The target is a Clp R domain-containing protein from Nocardiopsaceae.

Target sequence: MFELFTERARYVMGVAIEESKLLRHKRVAPEHLLLGLLYEGEGIAARVLGSLQIDHDMVLNEVVRTVGEGRWSFRRKPPLSPDARATLENALEASTQRQHSYIGTEHLLLGLLRDDRNSAARTLRSLGVLPEAVTQQVHRALDDHENHTGEKAHGQAN

Starting minibinder: MKKSFDERIEEAAKKMEAAGVSKRLVKIFQSLYQFRSDDGSDSAEEFFDSLDFDELIEFYKSRQ

Predicted structure:
């Protein structure tokens, strides 16, 4: 799966793991993936979330308010939660459905919000943003991008 | 004796630091490659061994 990720999407995953560790949570969960997308800041996912006026600090504050900080201490890295693993599988499917050869931040975000009962979707709702609105904006951004430039050979836009 | 994947990740991290990548960013890189799929695939290790490290370092330095 890593071989399909853009460099930006790989960076997002590394940040999500570090966000989980900084919060001392037991597992990397959908809310940490959302934090990673926003921390990255430059990919399609970050731009879509920014257009809906969601930023990293808003999500971090909401995660701390609703989940709290943990007491877990890690020697290396926390494992993925089942919902976070499902997000990665859904991202691959989203890429396939768009007939893309890569997994970018847009596919991670689509995968994250495919199931609107996970913690990332709930966090967006509590901030006043419907997950469906985010998904629609991602598809609009991809449609506009593909109409003007086409899929990039090395996936560096995403 | 063949170096372990973890040892190769650590060596890469040292090269990144020597090239000027901050310790925070090196930690993000290390955390990524220590992640493993439950399906038991070795594709992450094979992919890691195929990385263009000059290009990788350039990417990580752009995040500073």
């Amino acid at each position: 799966m890593f071989e399909l990720f853009t460099e930006r999407a790989r960076y997002v995953m590394g940040v999500a793991i570090e966000e989980s560790k900084l919060l001392r949570h037991k597992r990397v969960a959908p809310e940490h993936l959302l934090l990673g997308l926003l921390y990255e800041g430059e990919g399609i996912a970050a731009r879509v979330l920014g257009s809906l006026q969601i930023d990293h600090d808003m999500v971090l504050n909401e995660v701390v308010r609703t989940v709290g900080e943990g007491r877990w201490s890690f020697r290396r890295k926390p494992p993925l939660s089942p919902d976070a693993r499902a997000t990665l599988e859904n991202a691959l499917e989203a890429s396939t459905q768009r007939q893309h050869s890569y997994i970018g931040t847009e596919h991670l975000l689509l995968g994250l919000l495919r199931d609107d009962r996970n913690s990332a979707a709930r966090t967006l709702r509590s901030l006043g943003v419907l997950p469906e609105a985010v998904t629609q904006q991602v598809h609009r951004a991809l449609d506009d991008h593909e109409n003007h430039t086409g899929e990039k050979a090395h996936g560096q836009a995403n | 004796m063949k170096k372990s994947f973890d040892e190769r990740i650590e060596e890469a991290a040292k090269k990144m630091e020597a090239a000027g990548v901050s310790k925070r960013l090196v930690k993000i890189f290390q955390s990524l490659y220590q992640f493993r799929s439950d399906d038991g695939s070795d594709s992450a290790e094979e992919f890691f061994d195929s990385l263009d490290f000059d290009e990788l370092i350039e990417f990580y330095k752009s995040r500073q």

Every structure here is computed, and every change in binding is a prediction rather than a measurement.

## Step 1: L51H

The binder's Leu51 lies in a loop and makes no lasting contact with the target. What does the swap L51H do?

The variant is a poorer predicted binder, so the starting design remains the running best. His51 makes no lasting contact either, and the interface offers no explanation for the loss.

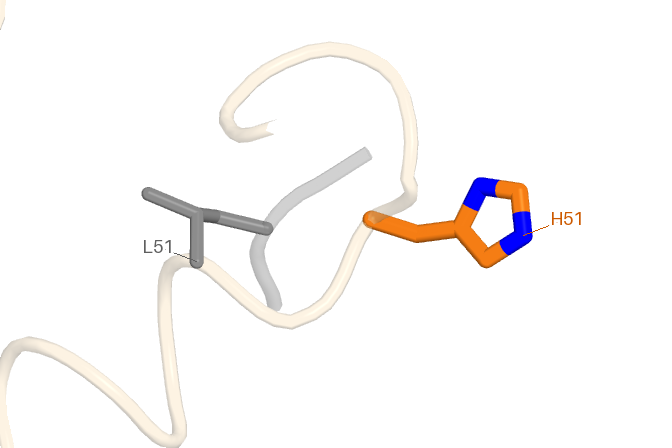
L51H has no target residue near enough to draw; close-ups show the old side chain in gray, the new one in orange and target residues in blue. These views use one predicted model apiece and draw its polar contacts as dashes; some don't hold up in repeat predictions, and the text doesn't count them.

## Step 2: L25N

Leu25, in the binder's second helix, rests against the target's Tyr11. How does the smaller, polar side chain of L25N fare?

Predicted affinity is much higher, and this becomes the running best. Asn25 still lies against Tyr11 and now hydrogen-bonds to it, although the binder's Arg63 loses a hydrogen bond to the backbone of the target's Glu40. Tyrosine offers a hydroxyl as well as a ring, and an amide probably suits that mixed surface better than leucine does.

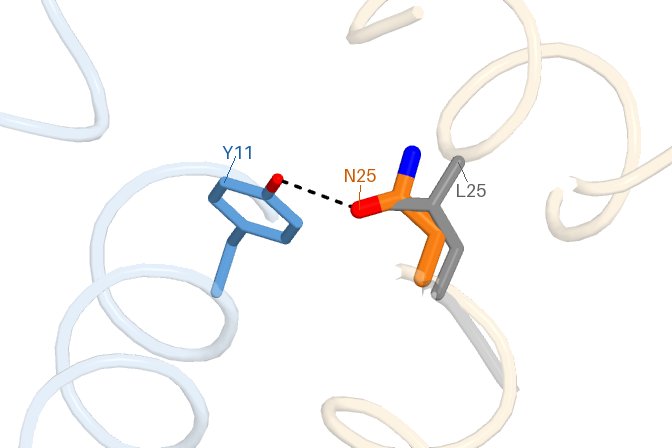
L25N beside the target's Tyr11.

## Step 3: K27I and F35K

In the same helix, Lys27 leans on the target's Glu18, and Phe35 on its Ile17 and Leu80. What follows from K27I together with F35K?

By the model, the variant is far less likely to bind, and it is dropped. No reliable bound structure emerges. Putting a charge against two hydrophobic side chains is a plausible cause, but the effects of the swaps cannot be separated.

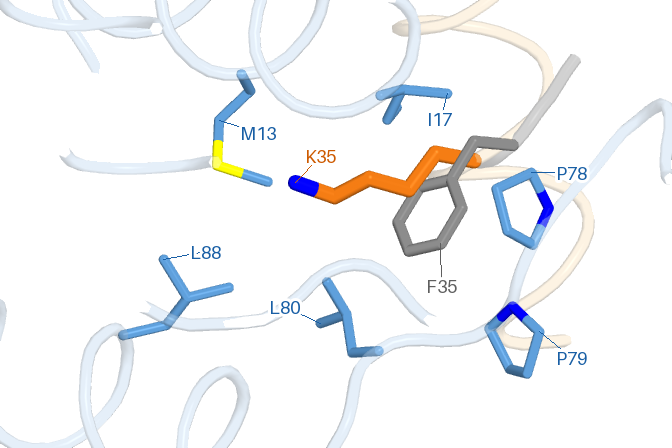
F35K, laid onto the earlier pose, with the target's Met13, Ile17, Pro78, Pro79, Leu80 and Leu88.

## Step 4: I28R

Ile28, also in the second helix, nestles against the target's Tyr11, Gly14 and Val15. What happens with I28R?

This is a much poorer predicted binder, and Ile28 stays. The model cannot place the variant with confidence. Glycine's lack of a side chain leaves a shallow hollow on the target helix, which probably suits a compact hydrophobic group and accommodates a long, charged one badly.

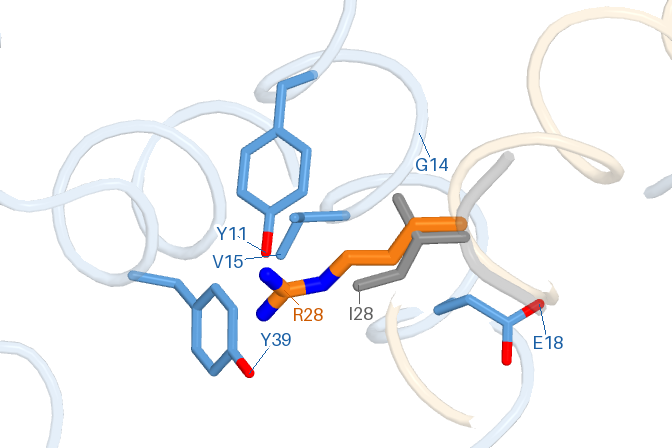
I28R, laid onto the earlier pose, with the target's Tyr11, Gly14, Val15, Glu18 and Tyr39.

## Step 5: L32A and F35V

The binder's Leu32 touches the target's Phe2, Arg10, Met13 and Gly14, while Phe35 covers Ile17 and Leu80. What is the effect of shrinking both, with L32A and F35V?

Predicted affinity falls sharply, so neither swap is kept. The binder shifts, bringing Ala32 to the target's Tyr11 and Val35 to Gly14. Its Asn25 and Ile28 lose Tyr11, and new contacts with the target's Glu19, Leu22 and Tyr39 do not compensate. The lost hydrophobic bulk probably helped hold the helix in register.

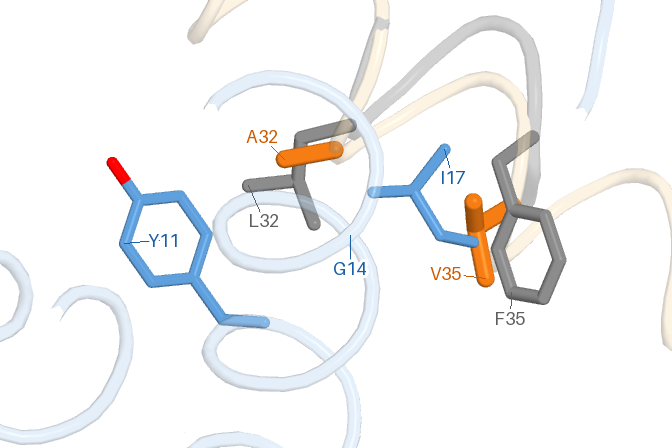
L32A and F35V, with the old binder laid onto the new pose, near the target's Tyr11, Gly14 and Ile17.

## Step 6: Y60R and R63G

In the binder's fourth helix, Tyr60 and Arg63 both touch the target's Tyr11. Arg63 also forms salt bridges with Glu40 and Glu42, and sits near the like charge of Arg8. How do Y60R and R63G change things?

The model finds binding much less likely, and the running best stands. The pair yields no dependable complex. Stripping cover from Tyr11 could be responsible, as could glycine's tendency to loosen a helix.

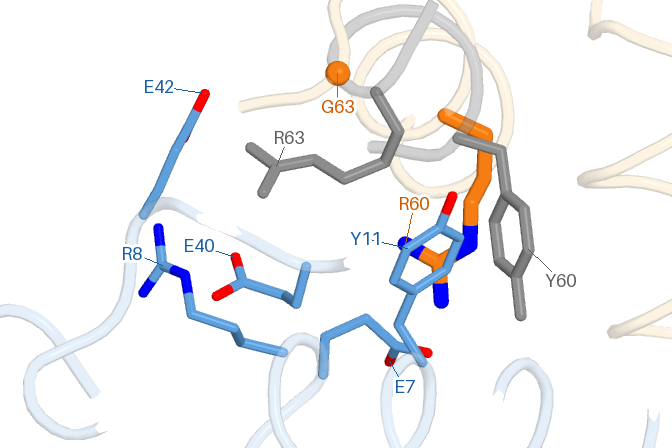
Y60R and R63G, laid onto the earlier pose, with the target's Glu7, Arg8, Tyr11, Glu40 and Glu42.

## Step 7: K27S and S43A

Lys27 lies against the target's Glu18, and Ser43, in the binder's third helix, only grazes Glu3. What do K27S and S43A bring?

Predicted affinity is about the same, and the swaps are not adopted. Ser27 hydrogen-bonds to Glu18, while Ala43 has no persistent contact. Position 27 apparently does not need a positive charge, which points tentatively to F35K as the trouble in step 3.

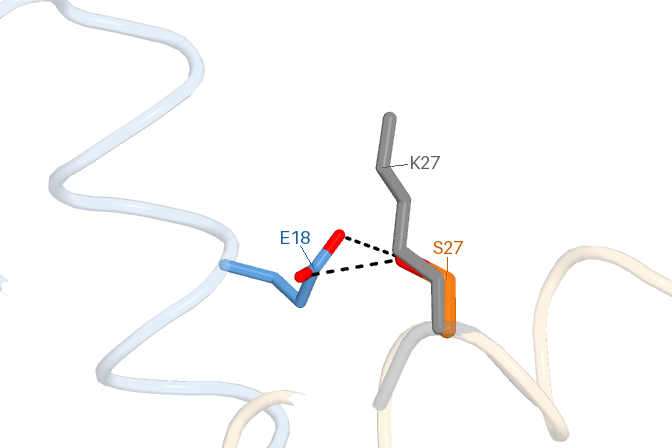
K27S beside the target's Glu18.

## Step 8: N25M and F35I

The binder's Asn25 touches and hydrogen-bonds to the target's Tyr11, and Phe35 meets Ile17 and Leu80. Where do N25M and F35I lead?

They give a far poorer predicted binder and are set aside. The variant's position on the target is uncertain. Methionine cannot reproduce the amide's hydrogen bond, and isoleucine lacks the reach of a phenyl ring, so either or both may contribute.

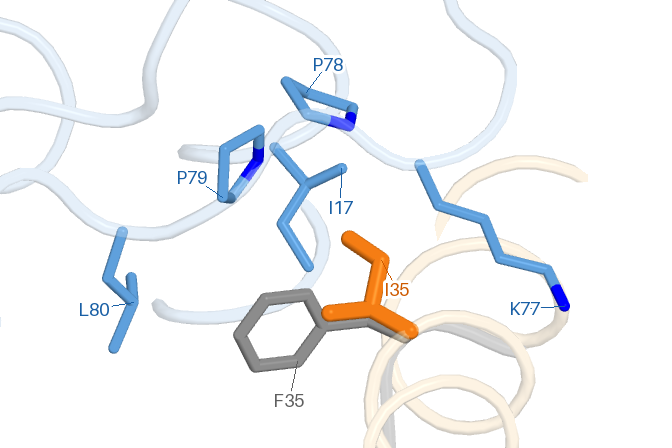
F35I, laid onto the earlier pose, with the target's Ile17, Lys77, Pro78, Pro79 and Leu80.

## Step 9: F59M

Phe59, in the fourth helix, spans the target's Glu7, Arg8 and Tyr11. How does F59M, another hydrophobic side chain, compare?

Predicted affinity is much lower, and Phe59 is retained. Met59 reaches only Glu7, and the binder's Leu56 loses its own contact with that residue. A broad, rigid ring seems to cover this surface in a way that a flexible chain cannot.

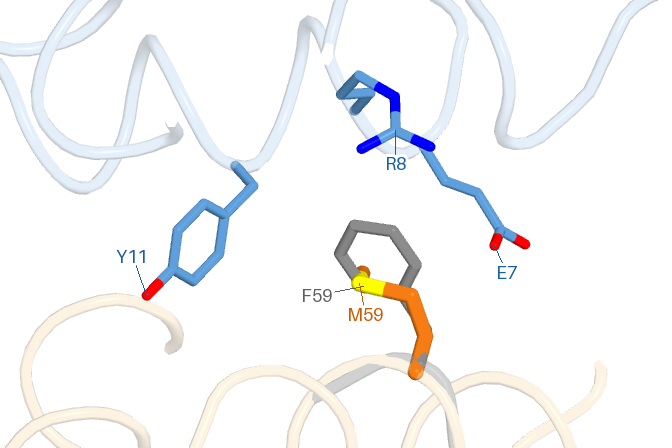
F59M with the target's Glu7, Arg8 and Tyr11.

## Step 10: F47S

From the third helix, Phe47 touches the target's Phe2, Glu3 and Arg10. What comes of F47S?

By the model, the variant is about as likely to bind, so the running best is unchanged. Ser47 keeps only the Phe2 contact, while the binder's Gln34 gains contact with the target's Lys77, including a backbone hydrogen bond. Either the ring contributes little or that gain offsets its loss.

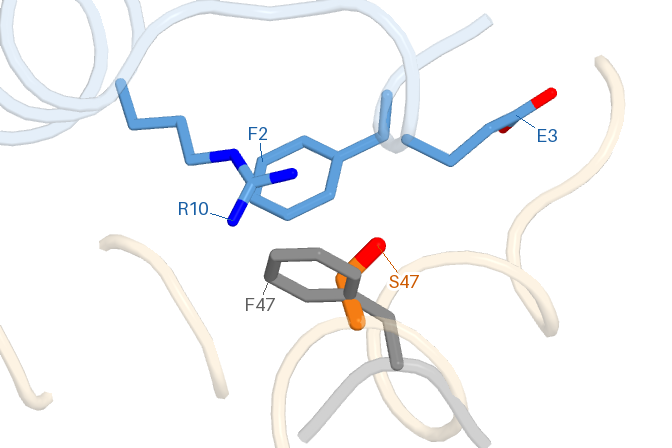
F47S with the target's Phe2, Glu3 and Arg10.

## Step 11: S31V and F59W

Ser31, in the second helix, sits against the target's Ile17 and Glu18 and hydrogen-bonds to Glu18 and Lys21. Phe59 lies across Glu7, Arg8 and Tyr11. What results from S31V with F59W?

Binding becomes far less likely in the model, and both swaps are discarded. Trp59 keeps the same partners, but Val31 touches Gly14 and Ile17 and makes no hydrogen bonds. New links elsewhere to the target's Glu19 and Lys77 do not rescue it. The missing hydroxyl is a reasonable suspect, though tryptophan's bulk may also hurt.

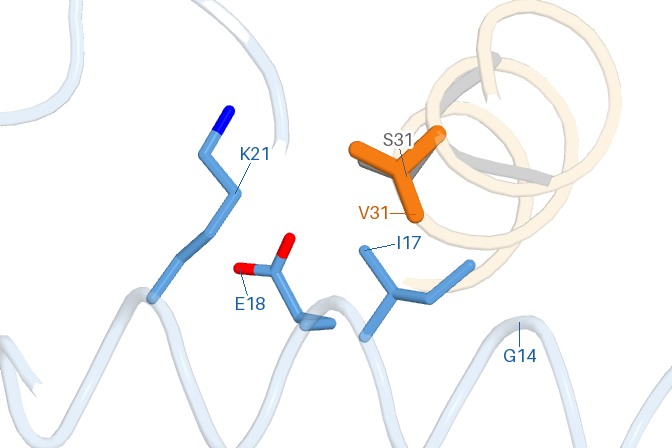
S31V with the target's Gly14, Ile17, Glu18 and Lys21.

## Step 12: S31Y and R63V

The binder's Ser31 hydrogen-bonds to the target's Glu18 and Lys21, while Arg63 touches Tyr11 and pairs with Glu40 and Glu42. How does the design respond to S31Y and R63V?

It becomes a much poorer predicted binder, and the running best holds. Tyr31 contacts Ile17, Glu18 and Lys21 without hydrogen bonds, and Val63 keeps only Tyr11. The binder moves, pulling Leu32 off the target's Met13 and Gly14, and Leu56 off Glu7. Tyrosine may be too large here, although it is not tested alone.

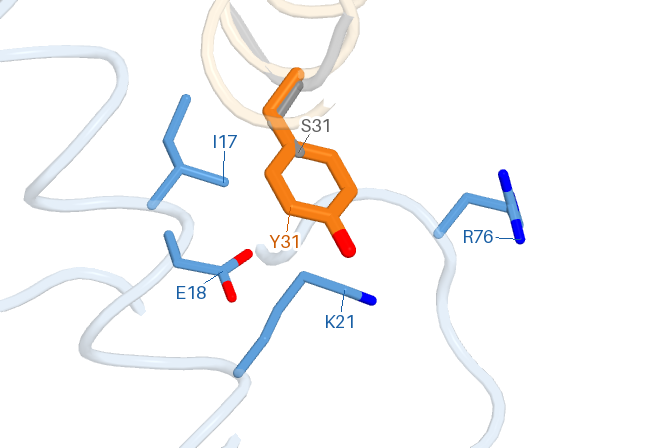
S31Y with the target's Ile17, Glu18, Lys21 and Arg76.

## Step 13: R63Q

The binder's Arg63 touches the target's Tyr11 and bridges to Glu40 and Glu42, close to the positive Arg8. What does R63Q do by itself?

Predicted affinity hardly changes, and Arg63 stays. Gln63 keeps the Tyr11 contact and loses both the salt bridges and the repulsion, which may roughly cancel. Losing those bridges is therefore unlikely, on its own, to explain steps 6 and 12.

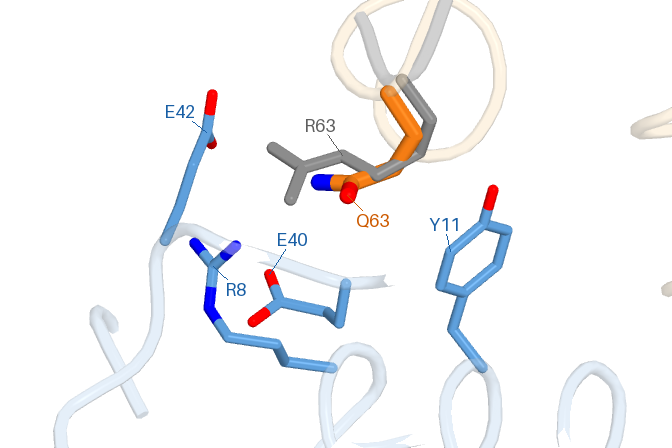
R63Q with the target's Arg8, Tyr11, Glu40 and Glu42.

## Step 14: F35I and D38Y

Phe35 rests on the target's Ile17 and Leu80, and Asp38, further along the second helix, has no regular partner. How does F35I fare alongside D38Y?

Predicted affinity drops steeply, and the pair is rejected. The model settles on no trustworthy arrangement. Every variant lacking Phe35 has done badly, suggesting that its ring matters, but each also carries another swap.

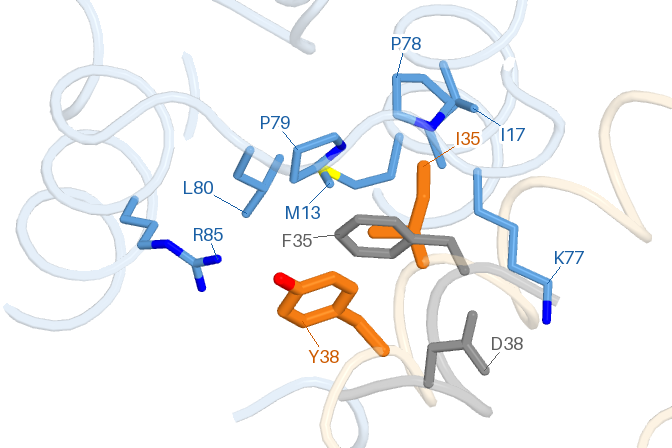
F35I and D38Y, laid onto the earlier pose, with the target's Met13, Ile17, Lys77, Pro78, Pro79, Leu80 and Arg85.

## Step 15: R24K

Arg24, early in the second helix, lies against the target's Tyr39 and hydrogen-bonds to it. What difference does R24K make?

The variant is an about equally good predicted binder and does not replace the running best. Lys24 keeps the contact without the hydrogen bond, and the binder's Gln34 picks up the target's Lys77. The bond to Tyr39 appears dispensable.

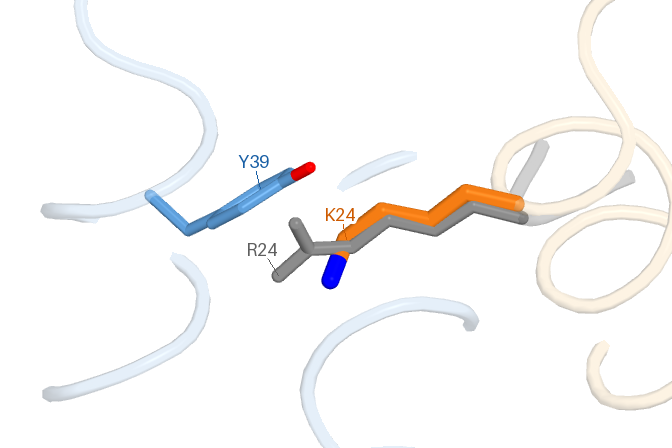
R24K beside the target's Tyr39.

## Step 16: R36W and F47T

Arg36, in the second helix, makes no sustained contact, while Phe47 touches the target's Phe2, Glu3 and Arg10. What happens with R36W and F47T?

Predicted affinity is higher, and both swaps enter the running best. Trp36 takes over Phe2, Glu3 and Arg10, which suit an indole by offering a ring and long side chains to lie against. Thr47 just brushes Glu3 and Arg10, and the binder's Arg24 gains a salt bridge with the target's Glu19. Threonine may make room for tryptophan, so neither gets sole credit.

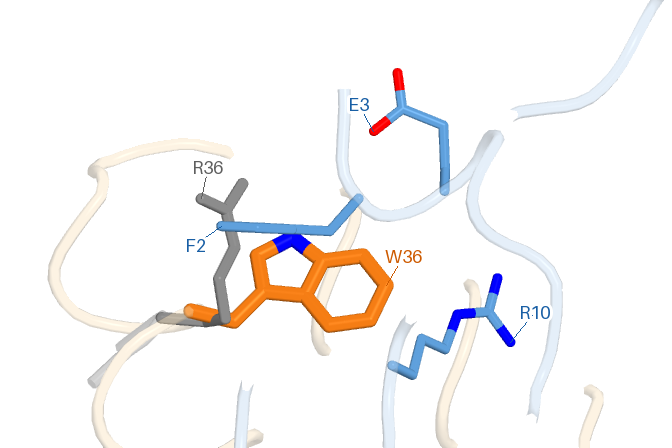
R36W with the target's Phe2, Glu3 and Arg10.

## Step 17: L32F

The binder's Leu32 now touches the target's Arg10 and Met13. What does the larger side chain of L32F do?

The model rates binding as about equally likely, and Leu32 is kept. Phe32 adds contact with the target's Phe2, while the binder's Arg24 loses its bridge to Glu19. The site seems to accept either hydrophobic residue.

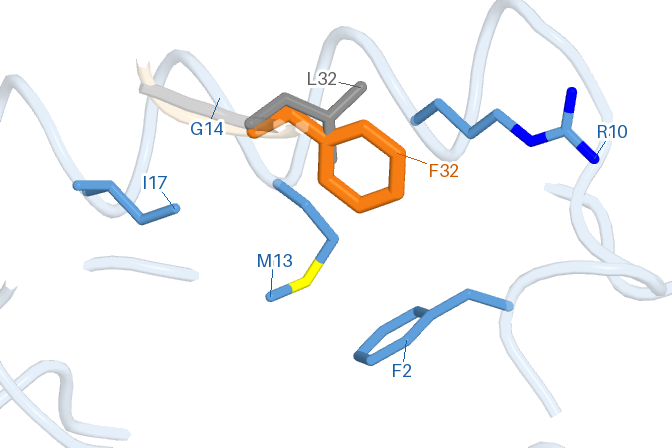
L32F with the target's Phe2, Arg10, Met13, Gly14 and Ile17.

## What the predictions favor

The best design overall carries L25N, R36W and F47T. It is a far better predicted binder than the start, with a confidently modelled interface.

Final sequence: MKKSFDERIEEAAKKMEAAGVSKRNVKIFQSLYQFWSDDGSDSAEETFDSLDFDELIEFYKSRQ

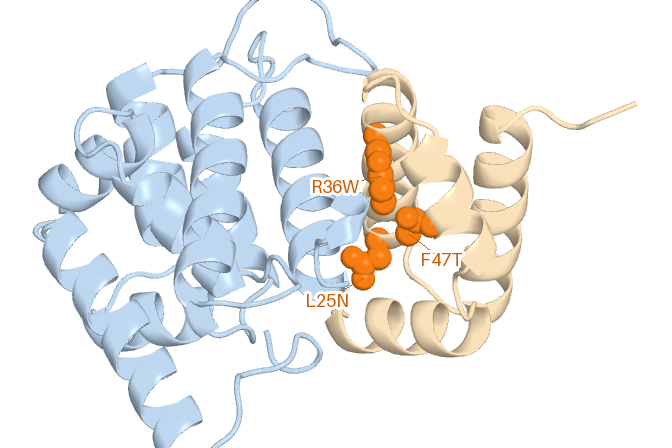
The final complex, with the target in pale blue, the binder in pale orange and the side chains that differ from the start as orange spheres.

The predictions favor a binder that surrounds the target's Tyr11, with a hydrogen-bonding amide at position 25, a compact hydrophobic residue at 28 and a phenyl ring at 59, supported by Tyr60. Along the second helix, they favor leucine or phenylalanine at 32, and tryptophan at 36 over the target's Phe2, Glu3 and Arg10, paired with threonine at 47. Paired swaps also suggest keeping a small hydrogen-bonding residue at 31 for the target's Glu18 and Lys21, and phenylalanine at 35 for its Ile17 and Leu80.

Binder positions 24, 27, 43 and 63 tolerate some substitutions, and the salt bridges from 63 bring little predicted benefit. The changes to avoid are a long charged residue at 28, a flexible chain at 59, shrinking 32 and 35 together, and histidine at 51, even though that position lies off the interface.